Researcher: The target is a KH-like RNA-binding domain-containing protein from Lagomorpha, possibly just one domain of it, and the binder is an 85-residue minibinder.

Target sequence: AMAMSTLSQQPWWMVPENFDTPMVVYLEEEQEEQIFGHNDAHLRCIEVHSQTLIQLESWFTARGQTRVTIVGPPRARQWLMDMICSVGSPDSCIRTRGRKMLQRVQSRPLTEDDLAVPCRVRPDTSC

Starting design: NEEEKEEKLQKLKSMLKAAEKPLEYLAEEISSSSSSSIKAIESLSEELEELEEKYAEIVENGDDDPDEFEEELQSFFEKIAEEQQ

What is the site like?

Modeller: The target's helices present W12, W13, M14, P16 and F19, along with charged D20, R44 and E47. Its strands add L53, Q55, E57, T69 and V71. The binder meets them with helices 1 and 3. Every structure and outcome here is a computed prediction, not a laboratory measurement.

Researcher: Binder S14, in helix 1, only grazes target F19, L53 and V71. Would S14L be a gain or a loss?

Modeller: A predicted gain, so it enters the working design. Leucine rests against target P22, L53, Q55, T69 and V71, probably covering a largely nonpolar patch that serine leaves open.

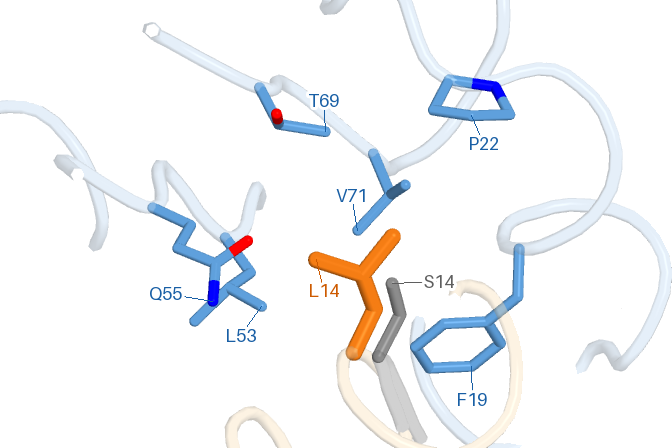
S14L near target P22, L53, Q55, T69 and V71, with the old side chain gray, the new one orange and target residues blue. Here and below, any dashes link polar atoms that lie close in one sampled model; the discussion ignores those that don't recur across predictions.

Researcher: One turn along, binder A18 contacts target F19. Would A18Q bind more weakly than the working design, or more strongly?

Modeller: More strongly, the model predicts, and the edit is kept. Glutamine reaches target W12 and W13 as well as F19, so its length likely helps it lie along these rings.

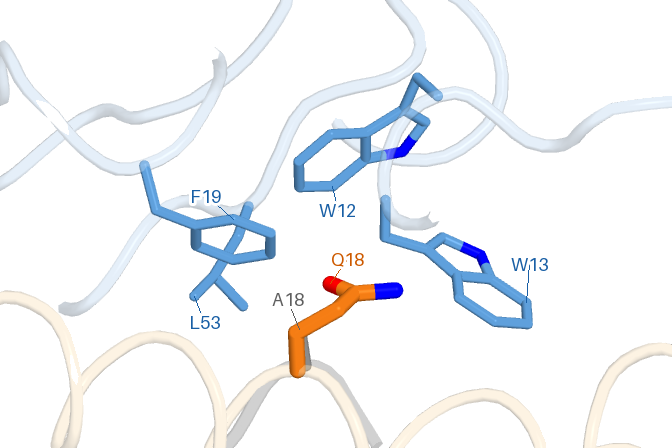
A18Q beside target W12, W13 and F19.

Researcher: Binder L14 sits against target P22, L53, Q55 and T69. Any binding penalty or bonus from L14N?

Modeller: A large predicted penalty, so leucine stays. The model cannot place this binder with confidence, which leaves no contacts to interpret. Asparagine's polar amide presumably suits the patch poorly.

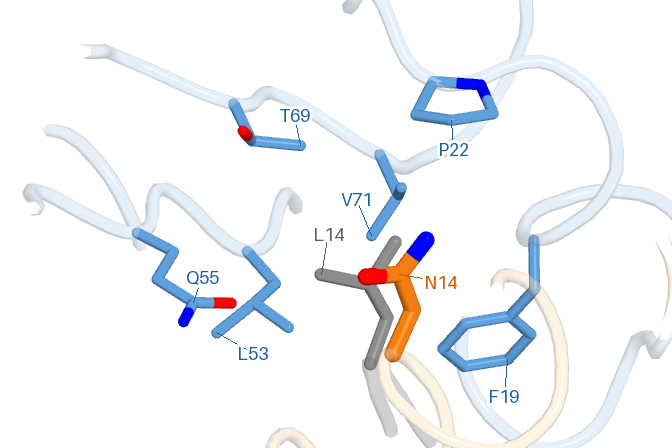
L14N with target P22, L53, Q55 and T69.

Researcher: Binder Q18 lies along target W12, W13 and F19. Does Q18I make a better or a worse binder?

Modeller: A far worse one in the prediction, so glutamine remains. Isoleucine touches the same rings plus target L53, but binder F77 loses its contact with target F19. Branching close to the backbone may disturb the neighbouring packing.

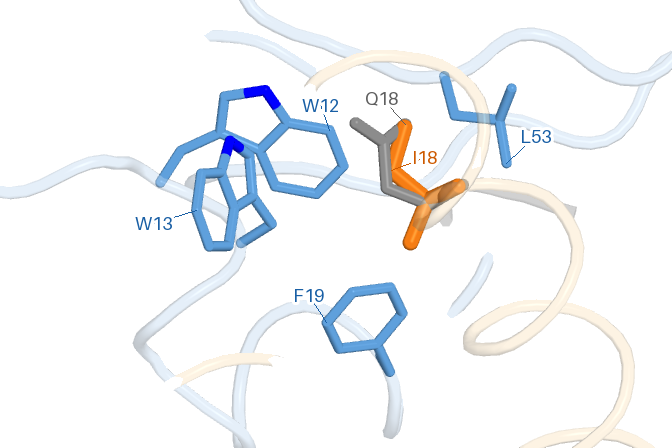
Q18I among target W12, W13, F19 and L53.

Researcher: In helix 3, binder Q74 meets target P16. Which way does Q74M shift affinity?

Modeller: Neither way appreciably, as modelled, and it is not adopted. Methionine adds target M14 to the P16 contact, but an extra contact need not bring a gain.

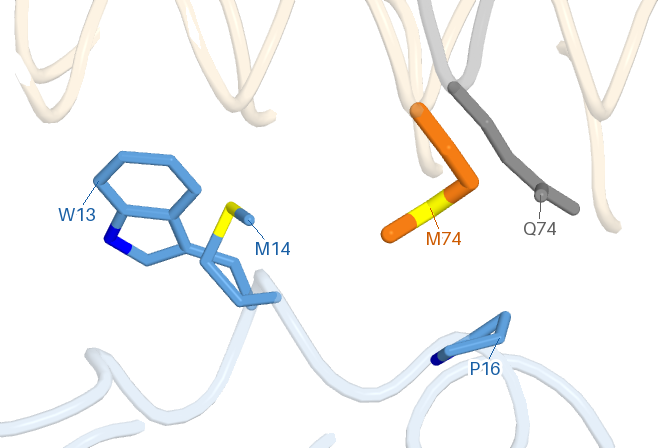
Q74M near target M14 and P16.

Researcher: Binder K17, in helix 1, brushes target L53 and Q55. Is K17L a gain or a loss?

Modeller: Neither is predicted, so lysine stays. Leucine settles against target Q55, perhaps burying too little nonpolar surface to matter.

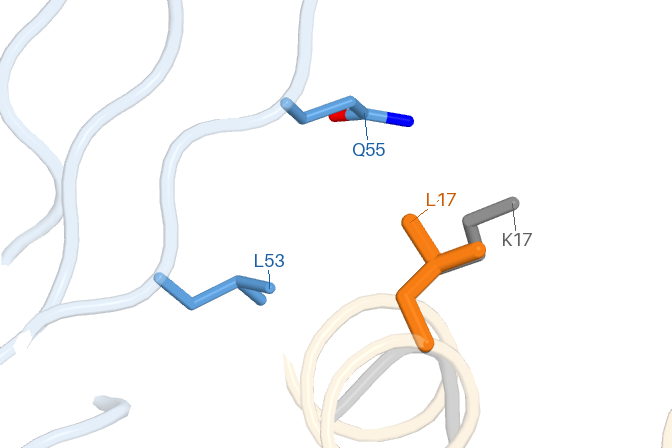
K17L beside target L53 and Q55.

Researcher: Binder P22, within helix 1, touches target W13. Would P22L bind more weakly or more strongly?

Modeller: Much more strongly, by prediction, and it joins the working design. Leucine still touches W13, while two hydrogen bonds appear nearby: binder K21 to the backbone of target I54, and binder Y25 to target E47. Proline lacks the backbone NH that a helix needs, so replacing it may let this stretch seat better.

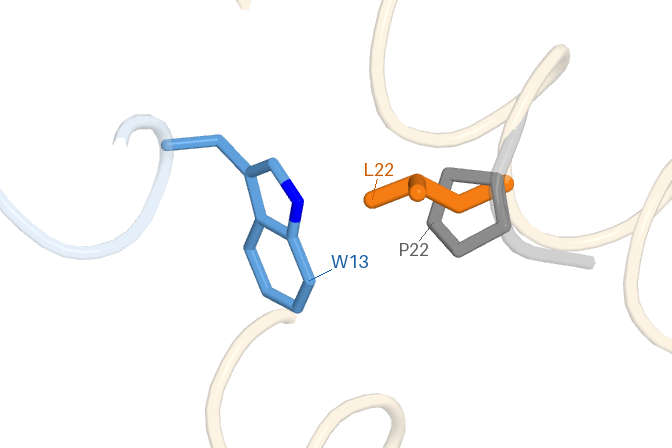
P22L against target W13.

Researcher: Binder K13, in helix 1, forms a salt bridge with target E57. Any penalty or bonus from K13R?

Modeller: Neither is expected, and lysine is retained. Arginine makes no lasting target contact, which suggests the bridge contributes little.

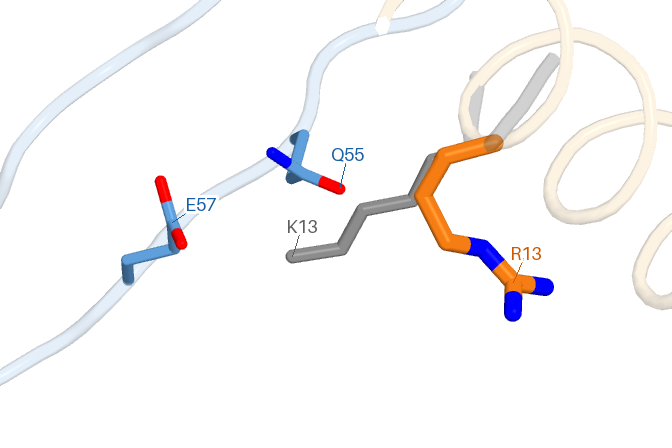
K13R near target Q55 and E57.

Researcher: Binder L14 now contacts target L53, Q55 and T69. Does L14E make a better or a worse binder?

Modeller: A worse one, as computed, so it is set aside. Glutamate touches target V71 in place of those three. A charge is probably costly to bury on this patch.

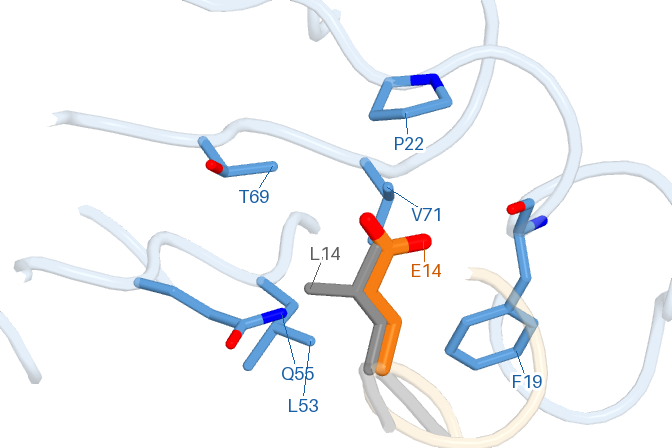
L14E with target L53, Q55, T69 and V71.

Researcher: Binder A81, in helix 3, rests on target W13. Which way does A81E move affinity?

Modeller: Predicted affinity stays about level, and alanine stays too. Glutamate reaches target P11 and M14 as well as W13. Its charge may remain exposed to water, which would explain the tolerance.

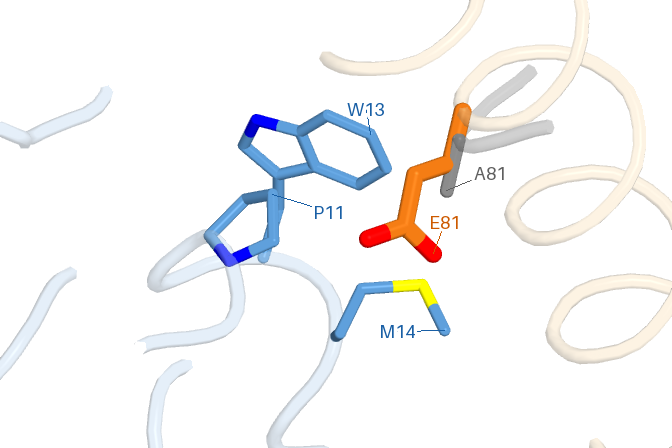
A81E beside target P11, W13 and M14.

Researcher: Near the binder's end, Q84 also touches target W13. Is Q84F a gain or a loss?

Modeller: Neither, in the model, so it is not carried forward. Phenylalanine keeps W13 and adds target M4. Both chains are near their ends there, and may be too mobile to benefit.

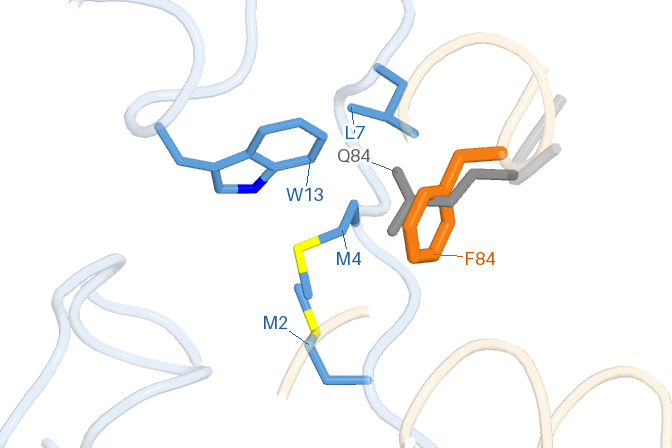
Q84F near target M4 and W13.

Researcher: Binder K17 now leans on target L53. Would K17M bind more weakly or more strongly?

Modeller: The prediction is roughly equal, so nothing changes. Methionine contacts target L53 and Q55. With lysine, leucine and methionine all comparable, this position seems permissive.

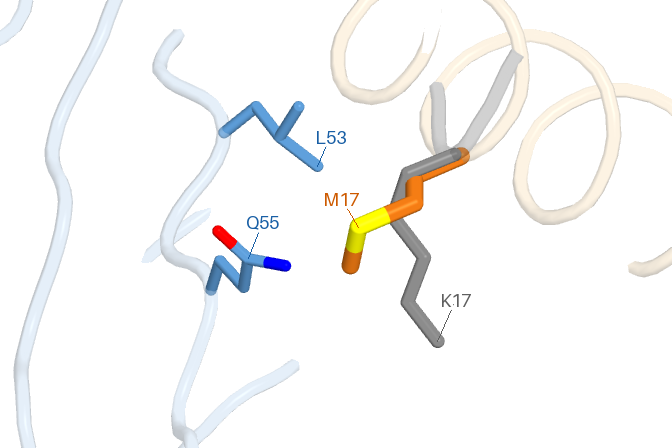
K17M beside target L53 and Q55.

Researcher: Binder E78, in helix 3, just skims target M14. Any penalty or bonus from E78Y?

Modeller: Neither is predicted, and glutamate remains. Tyrosine makes fuller contact with M14, but that spot is probably peripheral.

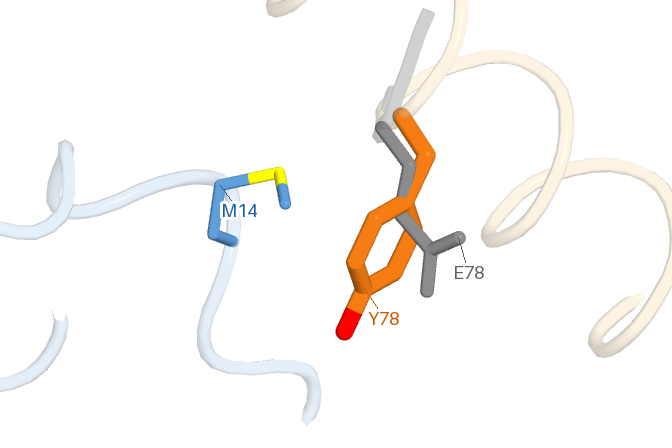
E78Y next to target M14.

Researcher: Back to binder L14, against target L53, Q55 and T69. Does L14F make a better or a worse binder?

Modeller: A comparable one, as modelled, so leucine is kept. Phenylalanine covers target P22, L53, T69 and V71. Given serine, asparagine and glutamate, the patch seems to want nonpolar bulk without insisting on one shape.

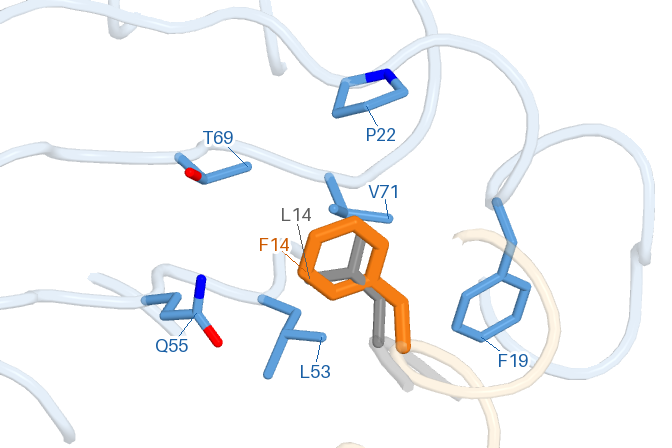
L14F with target P22, L53, T69 and V71.

Researcher: Binder L22 lies against target W13. In which direction does L22F shift affinity?

Modeller: Sharply downward in the prediction, so it is dropped. Phenylalanine still touches W13, and the contacts do not explain the fall. The ring may be too bulky for a space that leucine fits.

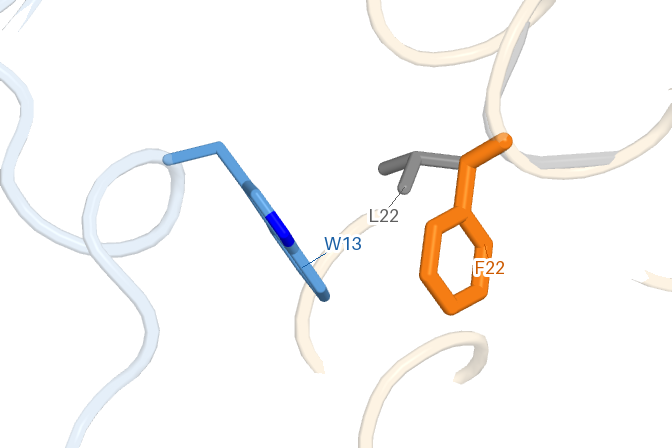
L22F against target W13.

Researcher: Again at binder E78, with its light touch on target M14, is E78D a gain or a loss?

Modeller: Neither is expected, and the working design stands. Aspartate also only grazes M14, consistent with little depending on this position.

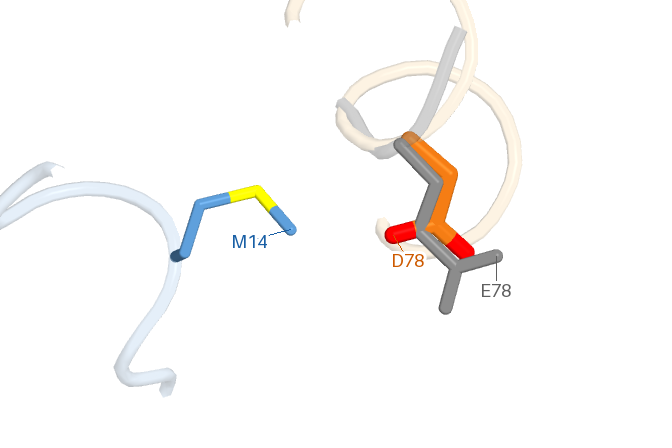
E78D next to target M14.

Researcher: Binder I80, in helix 3, presses on target W13. Would I80S bind more weakly or more strongly?

Modeller: More weakly, the model predicts, so isoleucine stays. Serine hardly reaches W13, and likely leaves part of the ring uncovered.

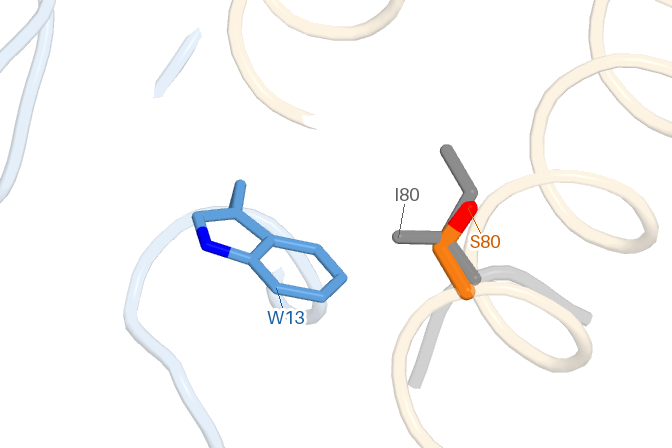
I80S beside target W13.

Researcher: Binder Q18 still contacts target W12, W13 and F19. Any penalty or bonus from Q18K?

Modeller: Neither, as computed, and glutamine is retained. Lysine touches all three rings and target L53. Both side chains are long and unbranched near the backbone, which may be what alanine and isoleucine lack.

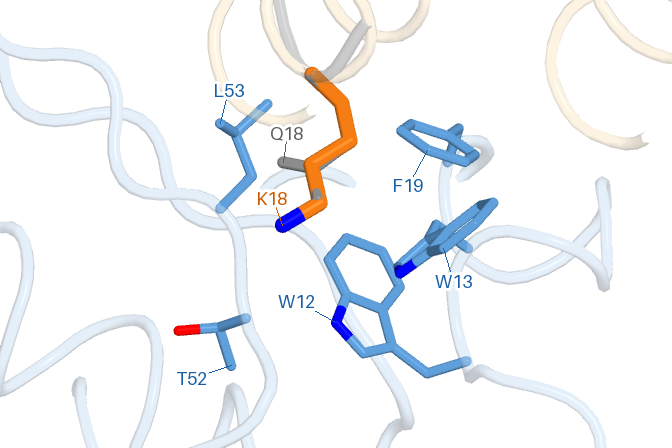
Q18K among target W12, W13, F19 and L53.

Researcher: Which design is best overall?

Modeller: The one carrying S14L, A18Q and P22L. It is predicted to bind far better than the start, and its interface is modelled with confidence.

Final design: NEEEKEEKLQKLKLMLKQAEKLLEYLAEEISSSSSSSIKAIESLSEELEELEEKYAEIVENGDDDPDEFEEELQSFFEKIAEEQQ

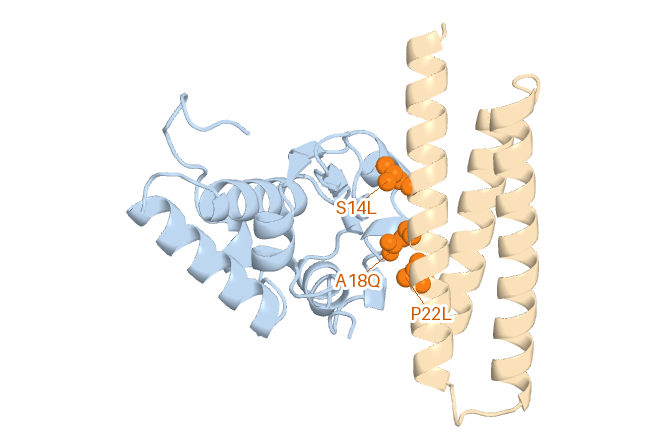
The whole final complex, with the target pale blue, the binder pale orange and the side chains that differ from the start as orange spheres.

Researcher: So what does this target want from a binder?

Modeller: The predictions favor close packing around target W13 and F19 and over the strand patch at L53. At binder position 14, they favor leucine or phenylalanine over serine, asparagine or glutamate. At 18, they favor a long, flexible side chain, glutamine or lysine, over alanine or isoleucine. At 22, leucine does far better than proline or phenylalanine, and at 80, nonpolar isoleucine beats serine.

Binder M15 and F77 also cover target F19, while binder K11, K21 and E28 form salt bridges with target D20, E47 and R44, respectively, though no edit tests these. The edits at binder 13, 17, 74, 78, 81 and 84 make little predicted difference, even when they add contacts. What the predictions disfavor is a polar residue at 14, branching near the backbone at 18, proline or a bulky ring at 22, and a small polar residue at 80.